Client: The target is a DNA-binding helix-turn-helix protein from Bifidobacterium: MIESKLTTTKEQAMSLKSMIEKRHTTQTQLAQKSGIPQPTISEYVTGKRPVSNMTVGTALKLMEALNTKKIHDLM

The starting antibody Fv, numbered sequentially along its heavy chain (HC) and light chain (LC), is: VH: EVQLVESGGGLVQPGRSLTLSCGASGFTFSDYGMHWVRQAPGKGLEWVSGILDNGFLKGYADSVKGRFIISRDNAKNSLYLHMRSLTAEDTALYYCAKVELVGFPLYLYFDYWGQGTLVTVSS VL: QSVLTQPPSVSAAPGQKVAISCSGSTSSSSYYGISWYQQFPGTAPKLLLYDNTKRASGIPDRFSGSKSGTSATLGITGLQTGDEAVYFCSTFDVDLDAWLFGGGTKLTVL

Where does it sit?

Consultant: On a largely helical surface. HC CDR-H2 lies against target S52, M54, I71 and M75, CDR-H3 reaches L60, M63, E64 and the N67–K69 loop, and the LC meets V56, G57, L60 and K61. All structures and binding effects here are computed, not measured.

Client: LC D97, in CDR-L3, hydrogen-bonds to the backbone of target V56 and G57. Where does LC D97Y stand against our reference, the starting design?

Consultant: Behind it in predicted binding. No reliable pose emerges. Aspartate suits the exposed backbone amides at a helix's start, and tyrosine probably cannot replace it.

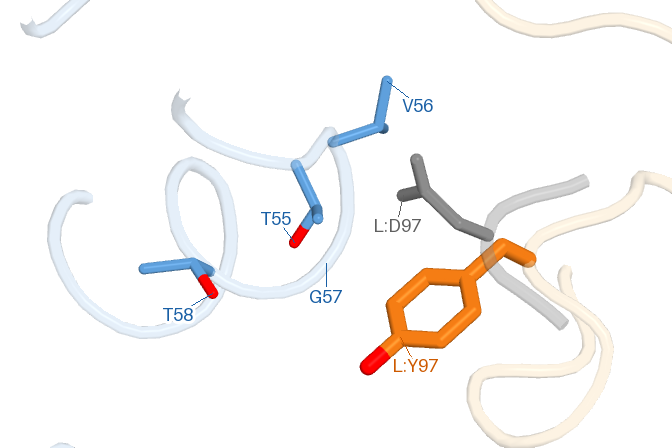
LC D97Y by target T55–T58, with the old side chain gray, the new one orange and target residues blue. Dashes in these pictures mark polar contacts in a single prediction; only those that persist from model to model count as bonds in the text.

Client: LC F92, in the same loop, rests against target V56, G57 and L60. Is LC F92V expected to keep, gain or lose binding?

Consultant: To lose it. The placement becomes uncertain, and valine is probably too short to cover this nonpolar patch.

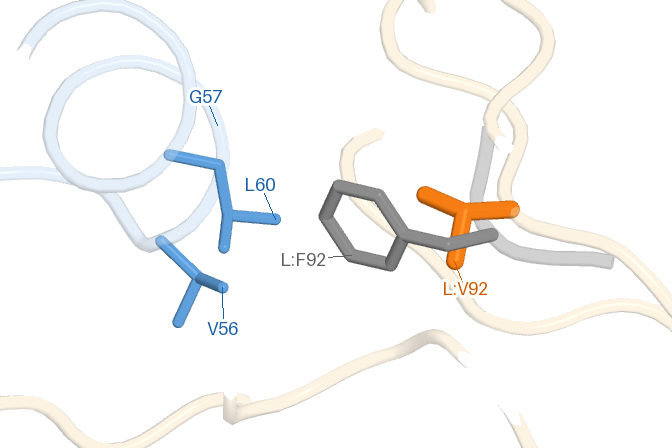
LC F92V, overlaid on the reference pose, by target V56, G57 and L60.

Client: HC L57, in CDR-H2, contacts target S52, M54, I71 and M75. Any binding penalty from HC L57R?

Consultant: Yes, a large predicted penalty. No convincing pose is found, plausibly because a charge is costly to bury among methionines and isoleucine.

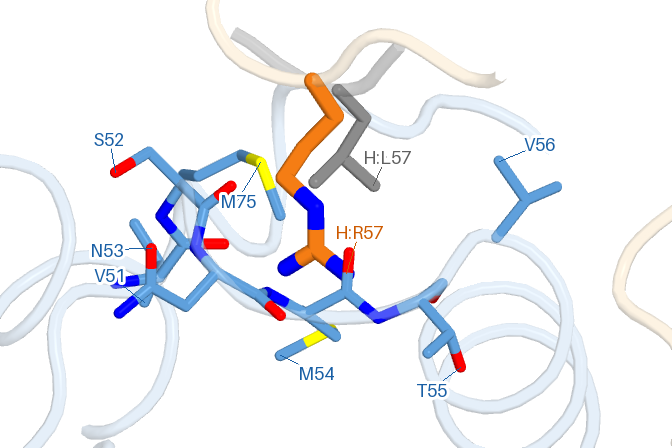
HC L57R, overlaid on the reference pose, by target V51–V56 and M75.

Client: How would LC F92T, replacing that ring against target V56, G57 and L60, change engagement?

Consultant: It weakens predicted engagement. The pose is again unresolved. Threonine and valine are similar in size, suggesting that lost bulk matters in both.

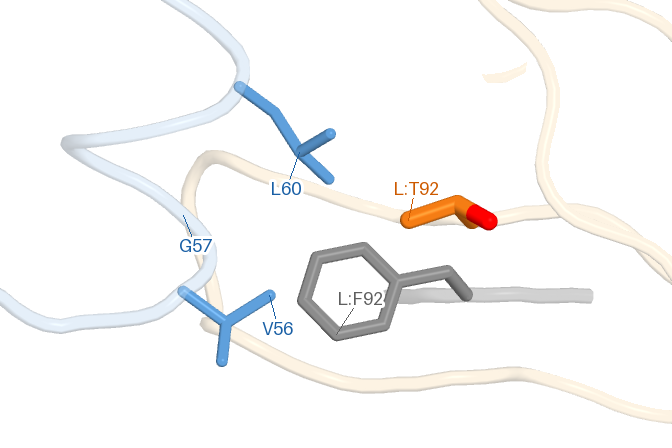
LC F92T by target V56, G57 and L60.

Client: HC F56, in CDR-H2, touches target Q12 and M75. Is HC F56I an improvement or a regression?

Consultant: A predicted improvement, and the new reference. Isoleucine keeps M75 and trades Q12 for S52. HC D53 gains contact with target K70 and a hydrogen bond to the I71 backbone, while HC N54 reaches H72. The smaller side chain may let the loop settle closer.

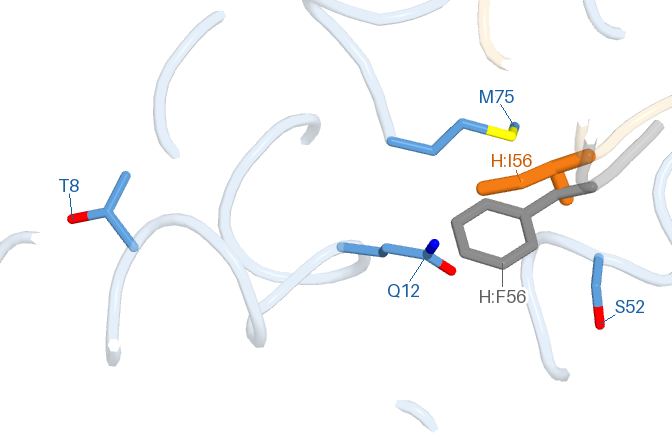
HC F56I by target T8, Q12, S52 and M75.

Client: LC Y31, in CDR-L1, leans on target K61. Would swapping the reference for LC Y31E improve our hit?

Consultant: No, it is a predicted setback. Glutamate only grazes K61, so opposite charges apparently form no useful pair here.

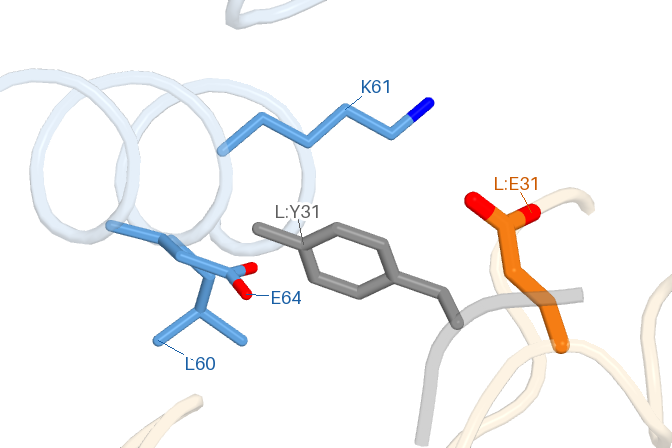
LC Y31E by target L60, K61 and E64.

Client: HC N54 sits against target I71 and H72. Where does HC N54R stand?

Consultant: Behind the reference, by prediction. It has no dependable pose. Arginine may be too long, or unwelcome near the target's lysines.

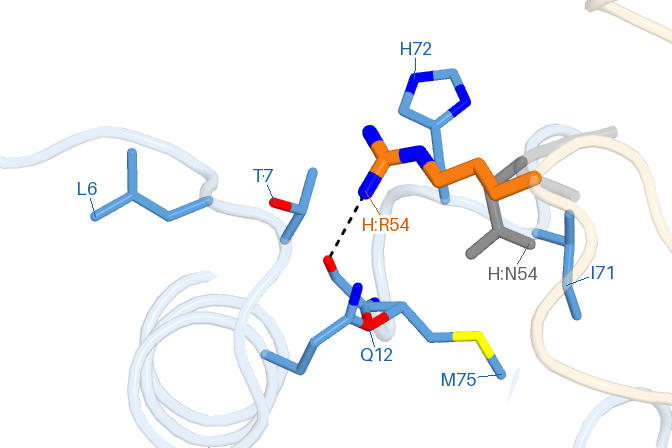
HC N54R by target L6, T7, Q12, I71, H72 and M75.

Client: HC F104, in CDR-H3, covers target E64, N67, T68 and K69. Should HC F104R keep, gain or lose binding?

Consultant: It is expected to keep about the same binding, and the reference stays. Arginine makes no lasting target contact, so the ring may contribute less than its footprint suggests.

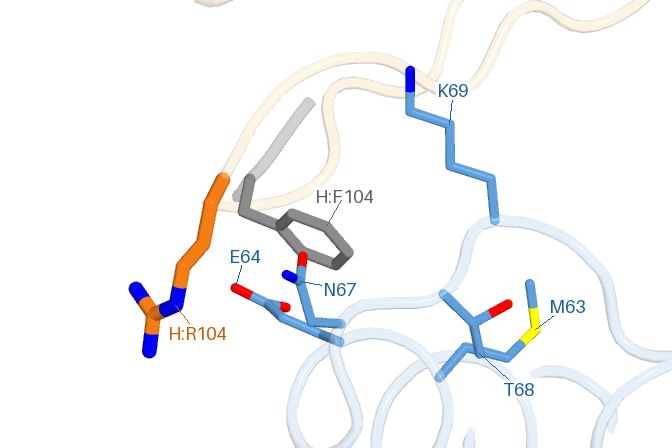
HC F104R by target M63, E64 and N67–K69.

Client: Neighboring HC P105 just brushes target E64. Any penalty from HC P105Y?

Consultant: Yes, a heavy predicted penalty. The model cannot place this variant with confidence. Proline may hold CDR-H3 in shape, or tyrosine may not fit.

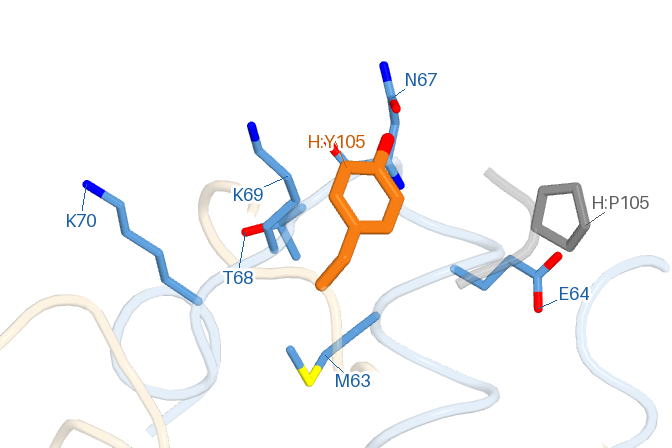
HC P105Y, overlaid on the reference pose, by target M63, E64 and N67–K70.

Client: LC Y32, in CDR-L1, contacts target L60. How would LC Y32R change engagement?

Consultant: It strengthens predicted engagement and joins HC F56I in the reference. Arginine forms a salt bridge with target E64, which also gains a hydrogen bond from the HC L106 backbone. These probably outweigh the lost contacts of LC Y31 with K61 and LC F92 with G57.

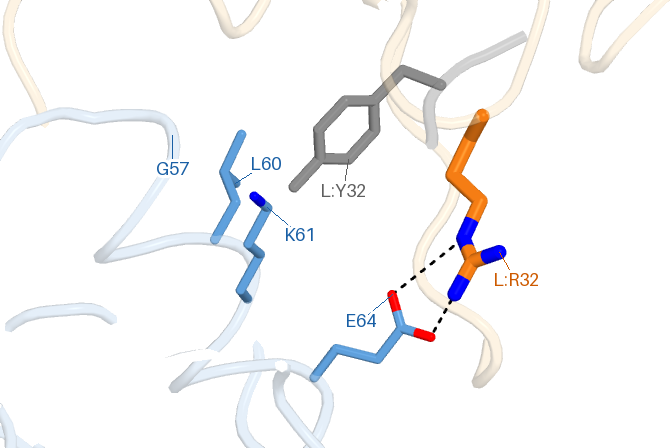
LC Y32R by target G57, L60, K61 and E64.

Client: HC D53 now touches target K70 and I71, and hydrogen-bonds to H72 and the backbone of I71 and H72. Is HC D53E an improvement or a regression?

Consultant: A predicted improvement, so it is carried forward too. Glutamate retains only the I71 contact. HC D31 loses its salt bridge to target K70, and LC Y31 its hydrogen bond to the L60 backbone. Meanwhile HC L106 gains contact with target K69, LC R32 with E64, and LC V94 with G57. The binder may sit differently, but the contacts do not clearly explain the gain.

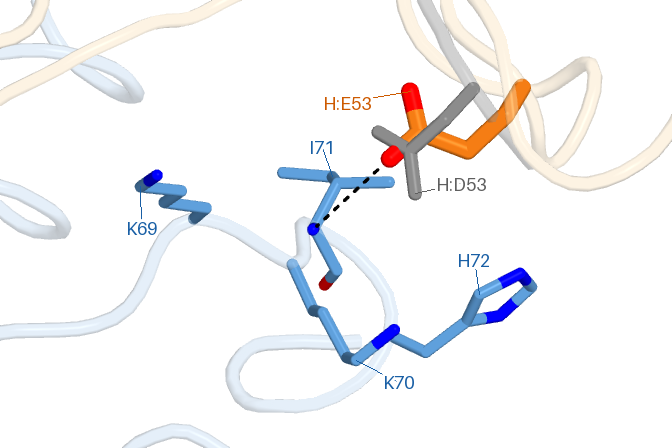
HC D53E by target K69–H72.

Client: HC L57 currently meets target S52, M54 and M75. Would adopting HC L57M improve our hit?

Consultant: No, the prediction is a setback. Methionine touches M54 and I71, but neither it nor HC I56 holds M75. With the arginine result, this suggests that leucine's branched shape matters alongside its hydrophobicity.

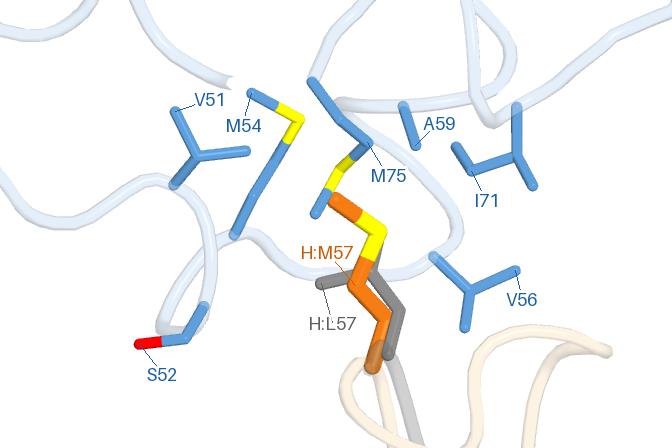
HC L57M by target V51, S52, M54, V56, A59, I71 and M75.

Client: HC L101, in CDR-H3, makes only glancing contact with target L60 and K69. Where does HC L101I stand?

Consultant: About level in predicted binding, so the reference is unchanged. Isoleucine rests against K69, but this peripheral position seems to accept either isomer.

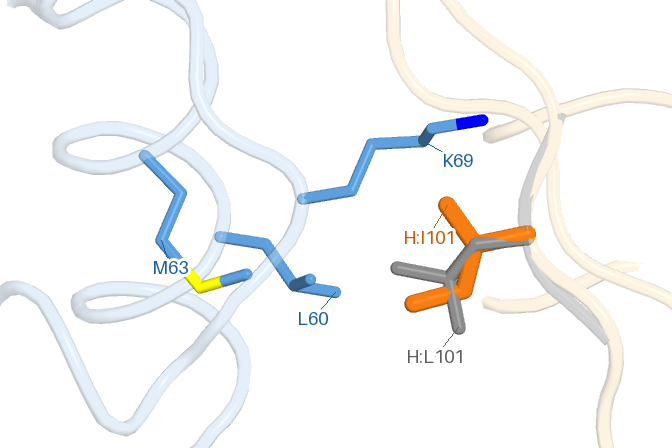
HC L101I by target L60, M63 and K69.

Client: HC E53 lies against target I71. Is HC E53L expected to keep, gain or lose binding?

Consultant: To lose a great deal. Leucine still touches I71, but HC N54 loses that residue and HC I56 loses M75. Both aspartate and glutamate fare better, so an acid may suit the nearby target K69 and K70, even without a salt bridge of its own.

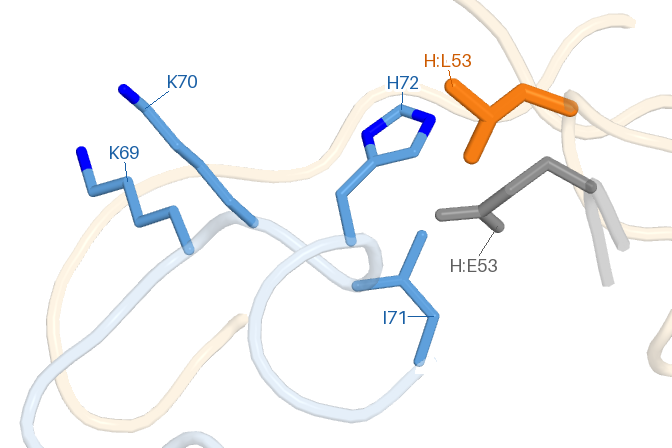
HC E53L by target K69–H72.

Client: LC D97 now touches target T55 as well as bonding to the V56 and G57 backbone. Any penalty from LC D97F?

Consultant: Yes, a severe predicted penalty. The ring contacts V56 but makes neither hydrogen bond. HC L57 shifts from target S52 and M54 to V56, and HC I56 loses M75. As with tyrosine, removing the backbone anchor probably unsettles the wider interface.

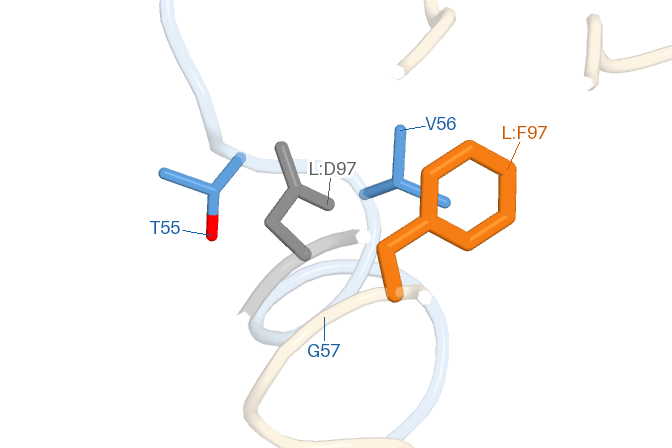
LC D97F by target T55, V56 and G57.

Client: Which design is best overall?

Consultant: HC F56I + HC D53E + LC Y32R, predicted to bind far better than the start, with a confidently modelled interface: VH: EVQLVESGGGLVQPGRSLTLSCGASGFTFSDYGMHWVRQAPGKGLEWVSGILENGILKGYADSVKGRFIISRDNAKNSLYLHMRSLTAEDTALYYCAKVELVGFPLYLYFDYWGQGTLVTVSS VL: QSVLTQPPSVSAAPGQKVAISCSGSTSSSSYRGISWYQQFPGTAPKLLLYDNTKRASGIPDRFSGSKSGTSATLGITGLQTGDEAVYFCSTFDVDLDAWLFGGGTKLTVL

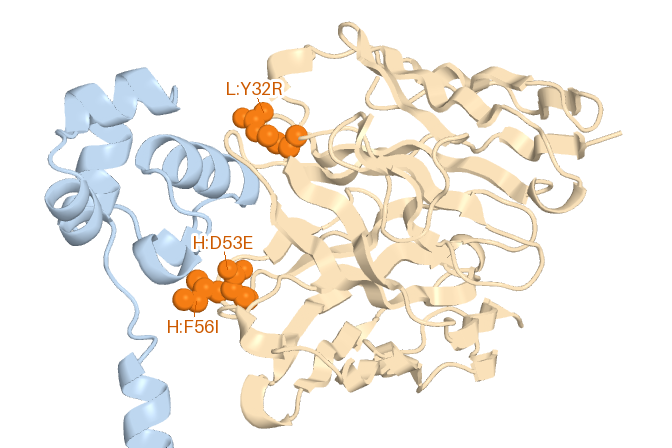
The final complex, target pale blue and binder pale orange, with the side chains changed from the start as orange spheres.

Client: So what does this target want from a binder?

Consultant: The predictions favor nonpolar coverage held in place by a few polar anchors. Target S52, M54 and M75 suit branched aliphatic side chains at HC I56 and L57, while V56 and L60 suit the ring of LC F92. The V56–G57 backbone calls for aspartate at LC 97, E64 for arginine at LC 32, and the I71 region for an acid at HC 53, preferably glutamate. In the final model, LC D95 also pairs with target K61, and HC L106 covers M63, E64 and K69, though neither is varied here.

The predictions argue against aromatics at LC 97, valine or threonine at LC 92, glutamate at LC 31, arginine at HC 54 or 57, methionine at HC 57, leucine at HC 53 and tyrosine in place of HC P105. HC 101 and 104 look more forgiving, each on the evidence of one mutation.